The target was a bacterial 6-phospho-beta-glucosidase.

Target sequence: MSQKLKVVTIGGGSSYTPELLEGFIKRYHELPVSELWLVDVEGGKAKLDIIFDLCQRMIDNAGVPMKLYKTLDRREALKDADFVTTQLRVGQLPARELDERIH

Starting nanobody, numbered sequentially along the chain: QVQLQESGGGLVQAGGSLRLSCAGSGRTSSIYTMAWFRQAPGKEREFVSSIKLSNGRTVYRDSVKGRFTIARDNAANAVYLQMNSLKPEDTAVYYCAANDGFDFLLYWGQGTQVTVSS

Computed backbone of the complex, before any changes:
Amino acid sequence: MSQKLKVVTIGGGSSYTPELLEGFIKRYHELPVSELWLVDVEGGKAKLDIIFDLCQRMIDNAGVPMKLYKTLDRREALKDADFVTTQLRVGQLPARELDERIH
Amino acid sequence: QVQLQESGGGLVQAGGSLRLSCAGSGRTSSIYTMAWFRQAPGKEREFVSSIKLSNGRTVYRDSVKGRFTIARDNAANAVYLQMNSLKPEDTAVYYCAANDGFDFLLYWGQGTQVTVSS
Repeated sequence: MSQKLKVVTIGGGSSYTPELLEGFIKRYHELPVSELWLVDVEGGKAKLDIIFDLCQRMIDNAGVPMKLYKTLDRREALKDADFVTTQLRVGQLPARELDERIH
Repeated sequence: QVQLQESGGGLVQAGGSLRLSCAGSGRTSSIYTMAWFRQAPGKEREFVSSIKLSNGRTVYRDSVKGRFTIARDNAANAVYLQMNSLKPEDTAVYYCAANDGFDFLLYWGQGTQVTVSS
């Protein structure tokens, strides 16, 4: 891929983020995401770090050329972003519903 | 709410050209990026091109780079896809998409059919 696509996920420290990432990996030939940024607030840092490590292992296992980033600085993440999505933290919502919203 | 309306699809011979248009209406002031996707029969939808509305930066799928040009019209809340040197492999329904910076959702148009005959 000669051009880079940057995608930013607001609320990236969510339990739903691994399923969202699985969707990006599965559909890599459809939307070849070069950079995926997981963004959260300071209060979500501990969970963001855990989710980041899990997601990094998923990317490594899948072998796609997607770089994963995490940050608490929304401005840094949004700079030159091509697409932005959000992950709402609502109780027990099924991850399938979040995936359908992206489409 | 953002509403998107595509136009400009049709039947064209290989080597020919088409220009697709996408007009945005409703709450368009916070749209961050507009993009084109396409879906051929029996295949999953795929990214074609995008343009960031704030600075005009473009991205193209490798297979269309040099043949397709995405452009924005600052006054009309519209984007265009100029498709040159069309190939039968470009046959698909083309969808306009808009990523809203307020709610961070991706909004879709209804699609326009492009058919390239050999």

Nothing was assayed, and every structure and every effect on binding described here was predicted by a model.

The first candidate carried L106→I in the binder's CDR3, where leucine had rested against target F83. If this edit were made, binding would probably be greatly improved, and the candidate became the reference. Isoleucine only grazed target F83, L98 and I102, and binder N99 stopped packing against target V84, so the contacts did not explain the gain.

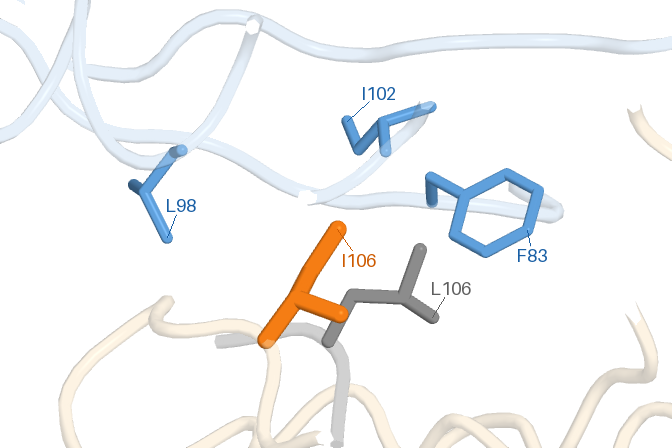
L106→I near target F83, L98 and I102, with the old side chain gray, the new one orange and target residues blue. Here and below, any dashes link polar atoms that lie close in one sampled model; the text follows the consensus of the predictions, so the two can differ.

The second candidate paired L105→S with I106→N in CDR3. L105 had no consistent partner, while I106 had those light hydrophobic contacts. The predicted verdict was strongly detrimental. The model could not place the binder reliably. A polar amide may have been ill suited to the nonpolar surroundings of position 106, although the serine could have contributed.

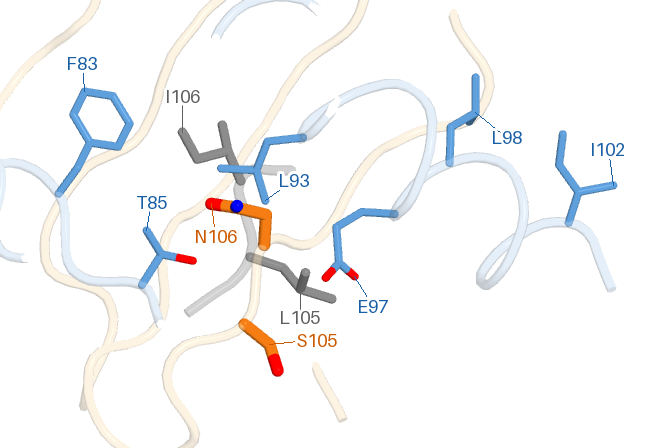
L105→S and I106→N, with target F83, L98 and I102 among the residues drawn.

F104→Q replaced a CDR3 ring that lay against target I10, V84, T85 and T86. This binder was predicted to stick about as well as the reference, which was retained. In a shifted pose, glutamine still touched I10 and V84 and formed a backbone hydrogen bond with T85, while binder I106 reached target T85 and L88. These additions may have offset the loss of the ring.

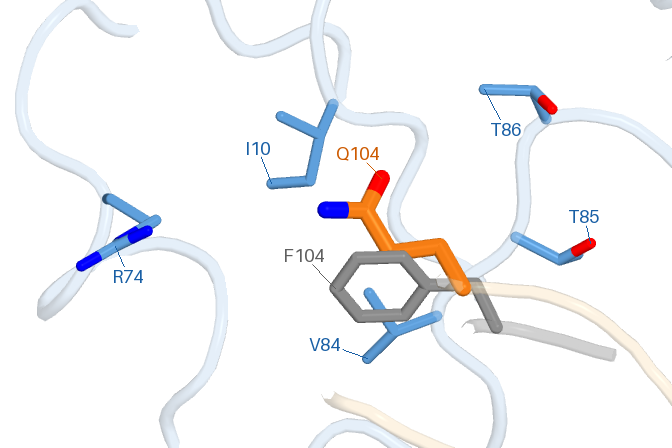
F104→Q beside target I10, V84, T85 and T86.

Y32→F removed the hydroxyl from a CDR1 tyrosine that hydrogen-bonded to the backbone of target L78 and packed against A81 and V84. Judged against the reference, the modelled hold was firmer, and this candidate took its place. Phenylalanine lay against target F83 and V84. Without a hydroxyl to satisfy, the ring was perhaps freer to settle on this hydrophobic pair.

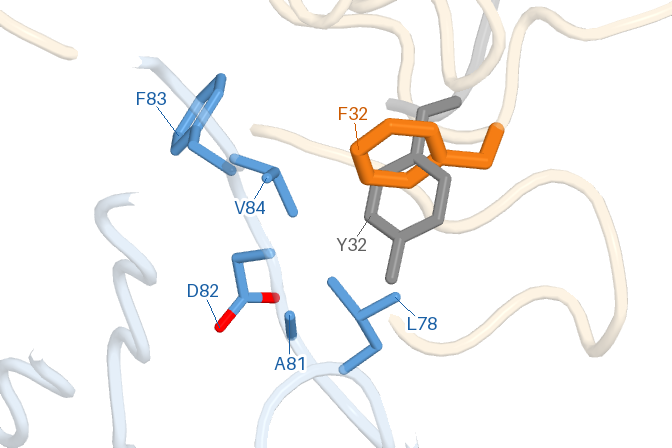
Y32→F among target L78, A81, F83 and V84.

T58→Y enlarged a CDR2 residue that only brushed target Q3. Where this edit was made, predicted affinity was essentially preserved, and the reference stayed. Tyrosine found no lasting partner, suggesting that the side chain lay outside the interface.

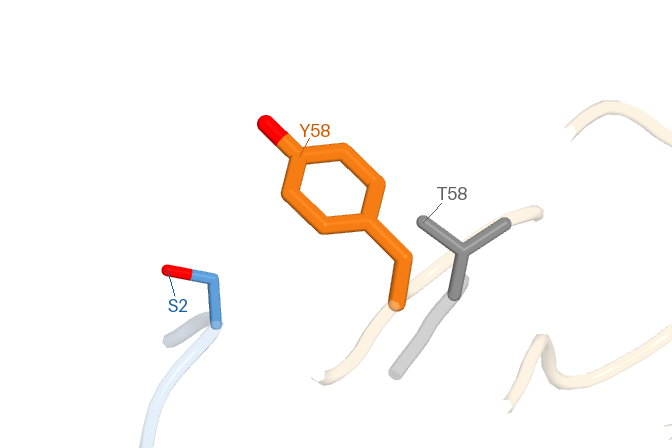
T58→Y with target S2.

L105→T altered a CDR3 leucine that, in the current reference, leaned on target R89. If it were made, binding would probably be almost untouched, and it was not adopted. Threonine kept the packing and added a hydrogen bond to R89. An exposed hydrogen bond often gains little because water offers the same, which may have applied here.

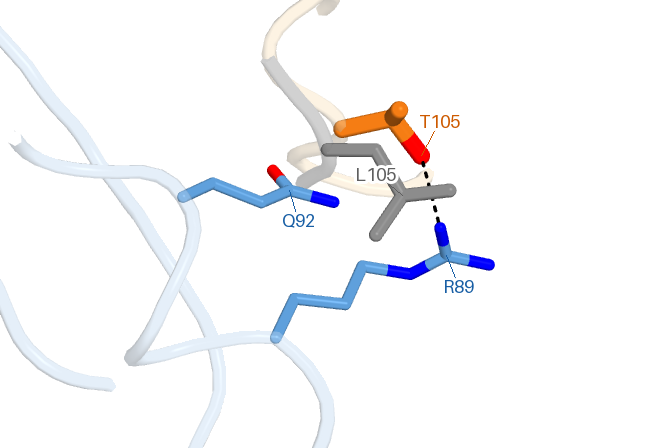
L105→T near target R89 and Q92.

The next candidate combined T33→F in CDR1 with I106→D. T33 hydrogen-bonded to the backbone of target D82 and touched D82 and F83, while I106 now rested on target L93. The computed verdict was severely detrimental. No dependable pose emerged. Either edit could have been responsible, since one replaced a small hydrogen-bonding group with a bulky ring and the other brought charge to a hydrophobic contact.

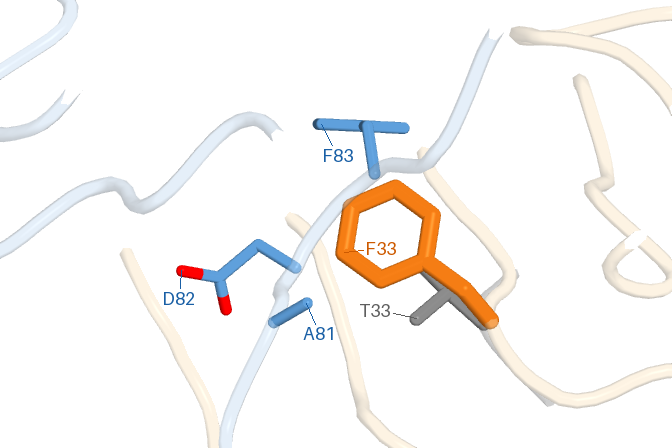
T33→F beside target A81, D82 and F83, with the variant laid onto the earlier design's pose.

L105→Y put an aromatic ring in place of the leucine beside target R89. The binder bearing it was expected to stick less well than the reference. Tyrosine packed against target I102 instead, and binder R61 lost its hydrogen bond to target H29. The larger side chain may have disturbed the fit elsewhere.

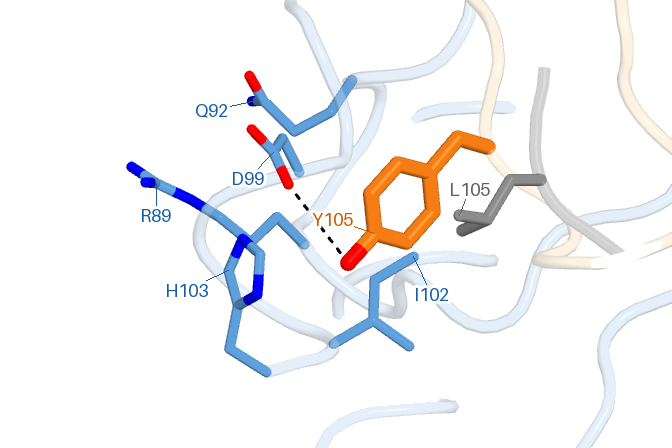
L105→Y with target R89, Q92 and I102.

N99→W replaced a CDR3 asparagine that packed against target F83 and hydrogen-bonded to the backbone of V84. Compared with the reference, the predicted hold was much looser. The model gave no trustworthy arrangement of the complex. An indole was probably too large for a position so close to the target backbone.

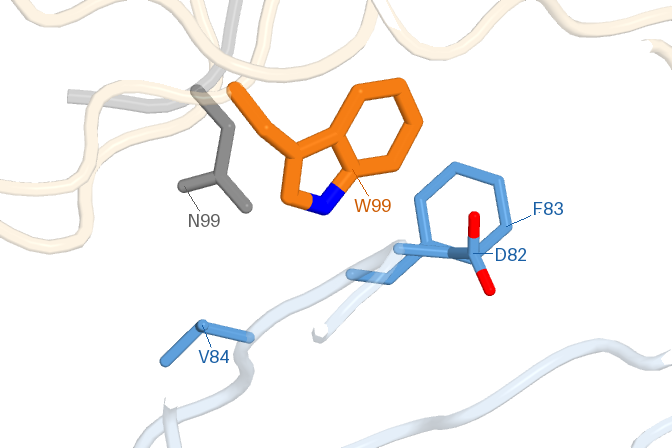
N99→W beside target D82, F83 and V84.

N99→Y and I106→F introduced rings at that same asparagine and at the isoleucine touching target L93. With both edits, computed affinity fell steeply. Tyrosine touched target F83 and V84 and hydrogen-bonded to the V84 backbone, while phenylalanine reached F83, P94 and E97. However, the pose moved, and binder A35 and F37 lost contact with F83. The added bulk may have displaced these existing partners, though neither edit could be blamed alone.

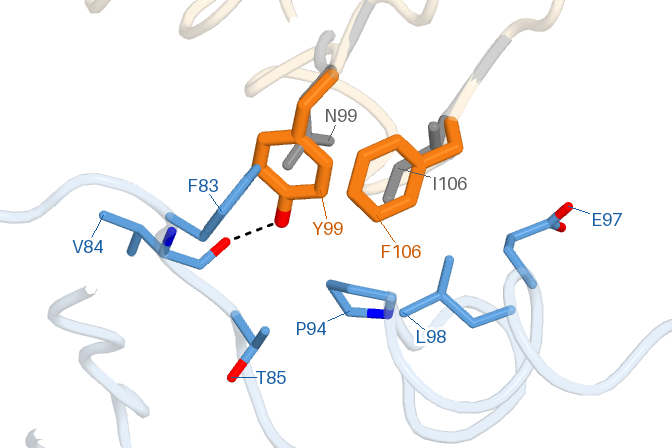
N99→Y and I106→F near target F83, V84, P94 and E97, with the old binder laid onto the new pose.

F32→I exchanged the CDR1 ring on target F83 and V84 for a branched aliphatic group. If this edit were made, binding would probably be badly compromised. Isoleucine touched the same pair, but the binder shifted. Its F37 left target L31 and F83, its T33 stopped packing against D82, and its E46 approached the like-charged target E30. Hydrophobicity alone seemed insufficient, and the flat ring may have helped set the binder's orientation.

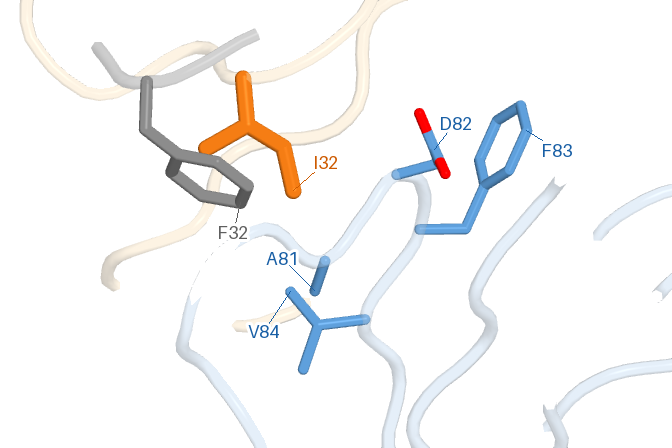
F32→I beside target A81, D82, F83 and V84.

A35→W greatly enlarged a CDR1 alanine whose methyl group met target F83. The model's verdict on binding was highly detrimental. The binder had no well-defined placement, plausibly because tryptophan filled the space that F83 needed.

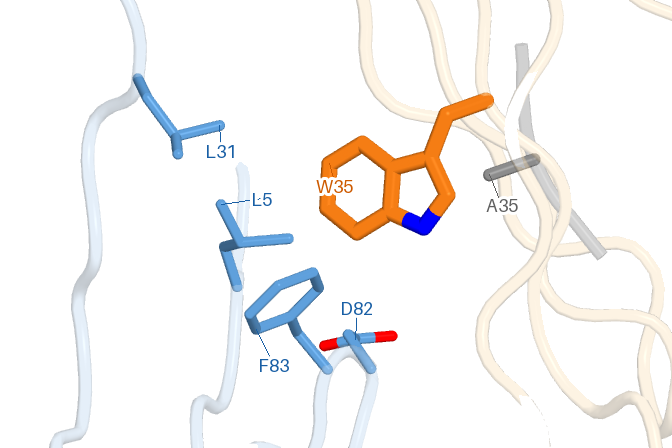
A35→W with target L5, L31, D82 and F83.

A35→T made a smaller addition at that F83 contact and came with L105→I at the leucine touching target R89. This binder was predicted to stick worse than the reference. Threonine still met F83, but binder T33, F47 and N99 no longer packed against it, and I105 merely skimmed target Q92. Even modest growth at position 35 may have pushed F83 from its other partners, although the two edits were not separated.

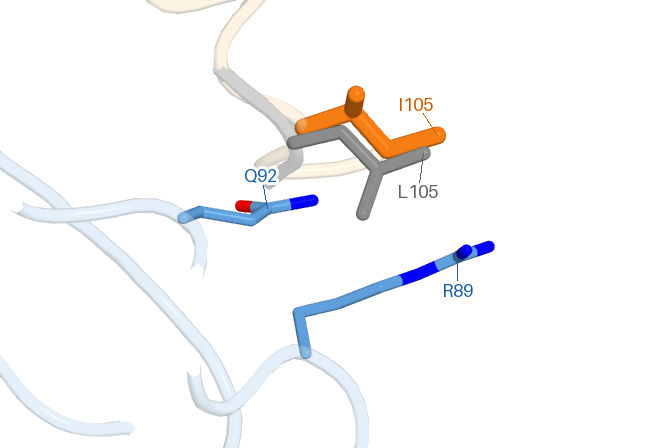
L105→I near target R89 and Q92.

T58→L revisited the CDR2 threonine at the fringe of target Q3. Against the reference, the modelled hold was neither appreciably firmer nor looser, and the edit was left behind. Leucine made no stable contact, and a backbone hydrogen bond to Q3 passed from binder Y60 to D62. As with tyrosine, the side chain seemed to matter little.

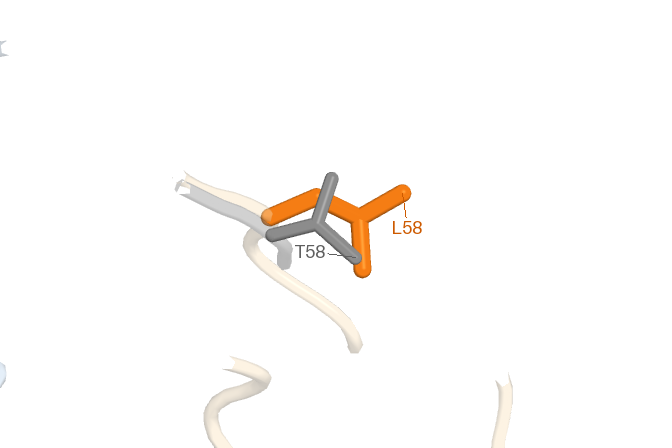
T58→L, with no target residue close enough to be drawn.

R57→I changed a CDR2 arginine in slight contact with target D80, and N99→D changed the asparagine at target F83 and V84. Where both were made, predicted affinity slipped. Isoleucine had no regular partner. Aspartate touched F83 and V84 and kept the backbone hydrogen bond, but the pose shifted and binder L105 left target R89. Both edits made the binder more negative near the acidic target D80 and D82, a possible cost that a new salt bridge from binder K52 to D82 apparently did not repay.

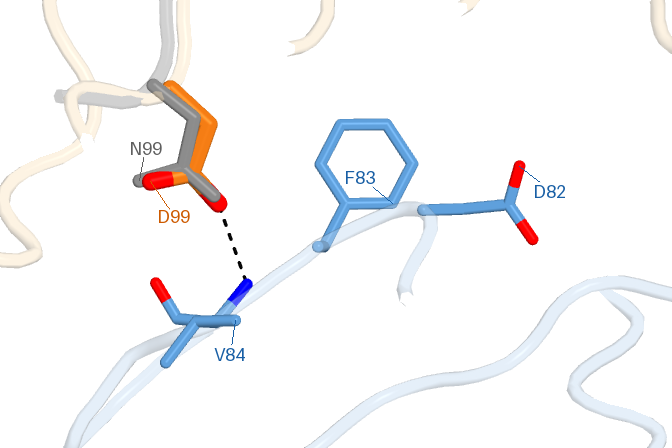
N99→D beside target D82, F83 and V84.

T33→P replaced the CDR1 threonine that touched target D82 and F83 and hydrogen-bonded to the D82 backbone. If it were made, binding would probably be seriously compromised. The model settled on no credible pose. Proline has neither a hydroxyl nor a backbone NH to donate, so it likely removed the hydrogen bond and may also have distorted the loop.

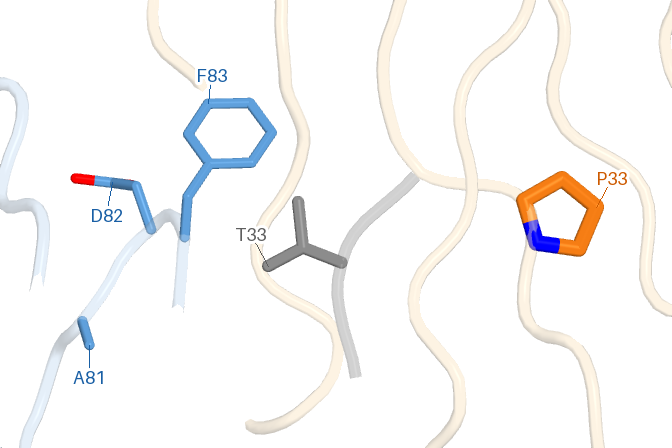
T33→P beside target A81, D82 and F83, with the variant laid onto the earlier design's pose.

N99→Q and L105→Q placed glutamine at the CDR3 positions facing target F83 and V84 and target R89, respectively. The predicted verdict was roughly inconsequential, and the reference stood. Q99 retained the hydrogen bond to the V84 backbone and packed against V84, while Q105 made no persistent contact. A slim, neutral amide appeared tolerable at position 99, at least in this pairing.

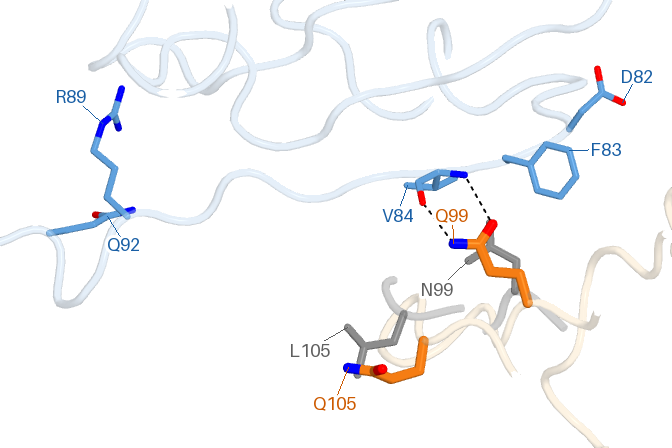
N99→Q and L105→Q with target F83, V84, R89 and Q92.

F104→M substituted a flexible chain for the CDR3 ring on target I10, V84, T85 and T86. The resulting binder was expected to stick more weakly than the reference. Methionine touched I10 and V84 and made a backbone hydrogen bond with T85, while binder K52 and L105 lost their packing on target D80 and R89. Glutamine had made the same local contacts without penalty in an earlier reference, so those contacts alone did not explain the decline.

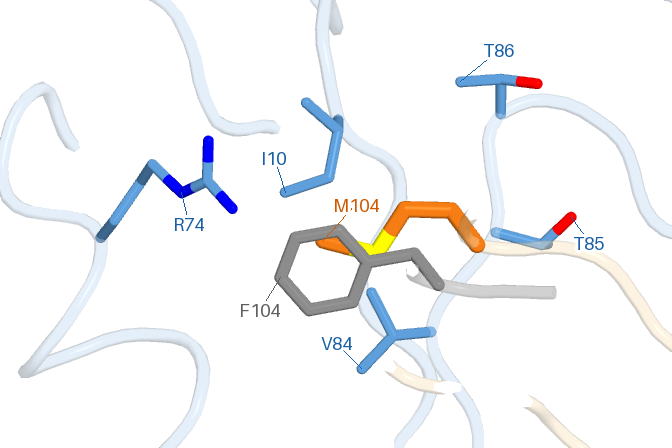
F104→M beside target I10, V84, T85 and T86.

K52→V was combined with I106→L, a return to the starting residue. In CDR2, K52 packed against target D80 and hydrogen-bonded to the A81 backbone, while I106 touched target L93. Judged against the reference, the predicted hold was firmer, and this candidate became the new reference. Valine only grazed target A81 and D82, and leucine returned to F83. The pose shifted, with binder F32 gaining target A81 and D82, although the salt bridge from binder E44 to target R27 was lost. Since isoleucine had earlier been strongly favored over leucine, the gain may have depended on the changed context, but neither edit was isolated here.

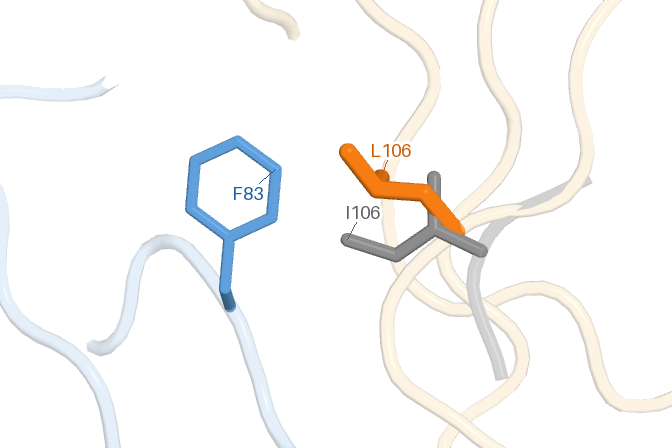
I106→L beside target F83, with the old binder laid onto the new pose.

That last reference was the best design overall. It differed from the start only by Y32→F and K52→V, had a confidently modelled interface and was predicted to bind far better.

Final sequence: QVQLQESGGGLVQAGGSLRLSCAGSGRTSSIFTMAWFRQAPGKEREFVSSIVLSNGRTVYRDSVKGRFTIARDNAANAVYLQMNSLKPEDTAVYYCAANDGFDFLLYWGQGTQVTVSS

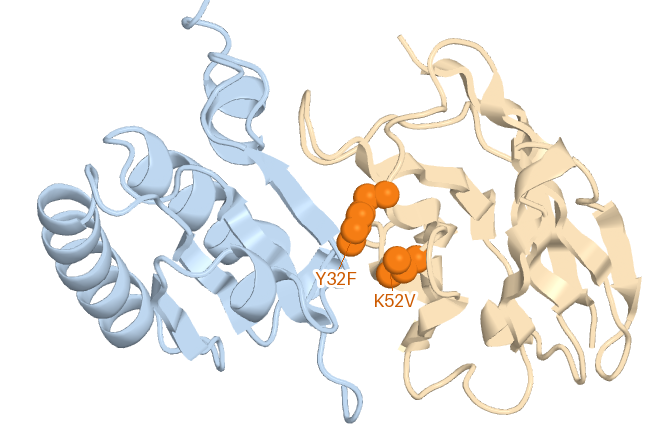
The final complex, with the target pale blue, the binder pale orange and side chains that differ from the start as orange spheres.

The predictions favored a binder that enclosed target F83, as F32, T33, A35, F47, S50, N99, L105 and L106 did in the final design. Around this center, binder R57 formed salt bridges with target D80 and D82. Framework residues F37, R45 and F47 engaged target E30, and binder residues 58 to 62 held the target's N-terminal segment, partly through backbone hydrogen bonds.

The preferred side chains were phenylalanine at binder position 32, threonine at 33 to bond with the target's D82 backbone, alanine at 35 to leave room for F83, and a neutral amide at 99 to bond with the V84 backbone. Position 106 favored leucine or isoleucine depending on context, and valine at 52 was supported only alongside L106. Position 58 was permissive, 105 accepted threonine but not tyrosine, and 104 accepted glutamine but not methionine. The predictions argued against isoleucine at 32, proline at 33 and bulk at 35 or 99. With less certainty, because those edits came in pairs, they also disfavored polar or aromatic residues at 106 and added negative charge near target D80 and D82.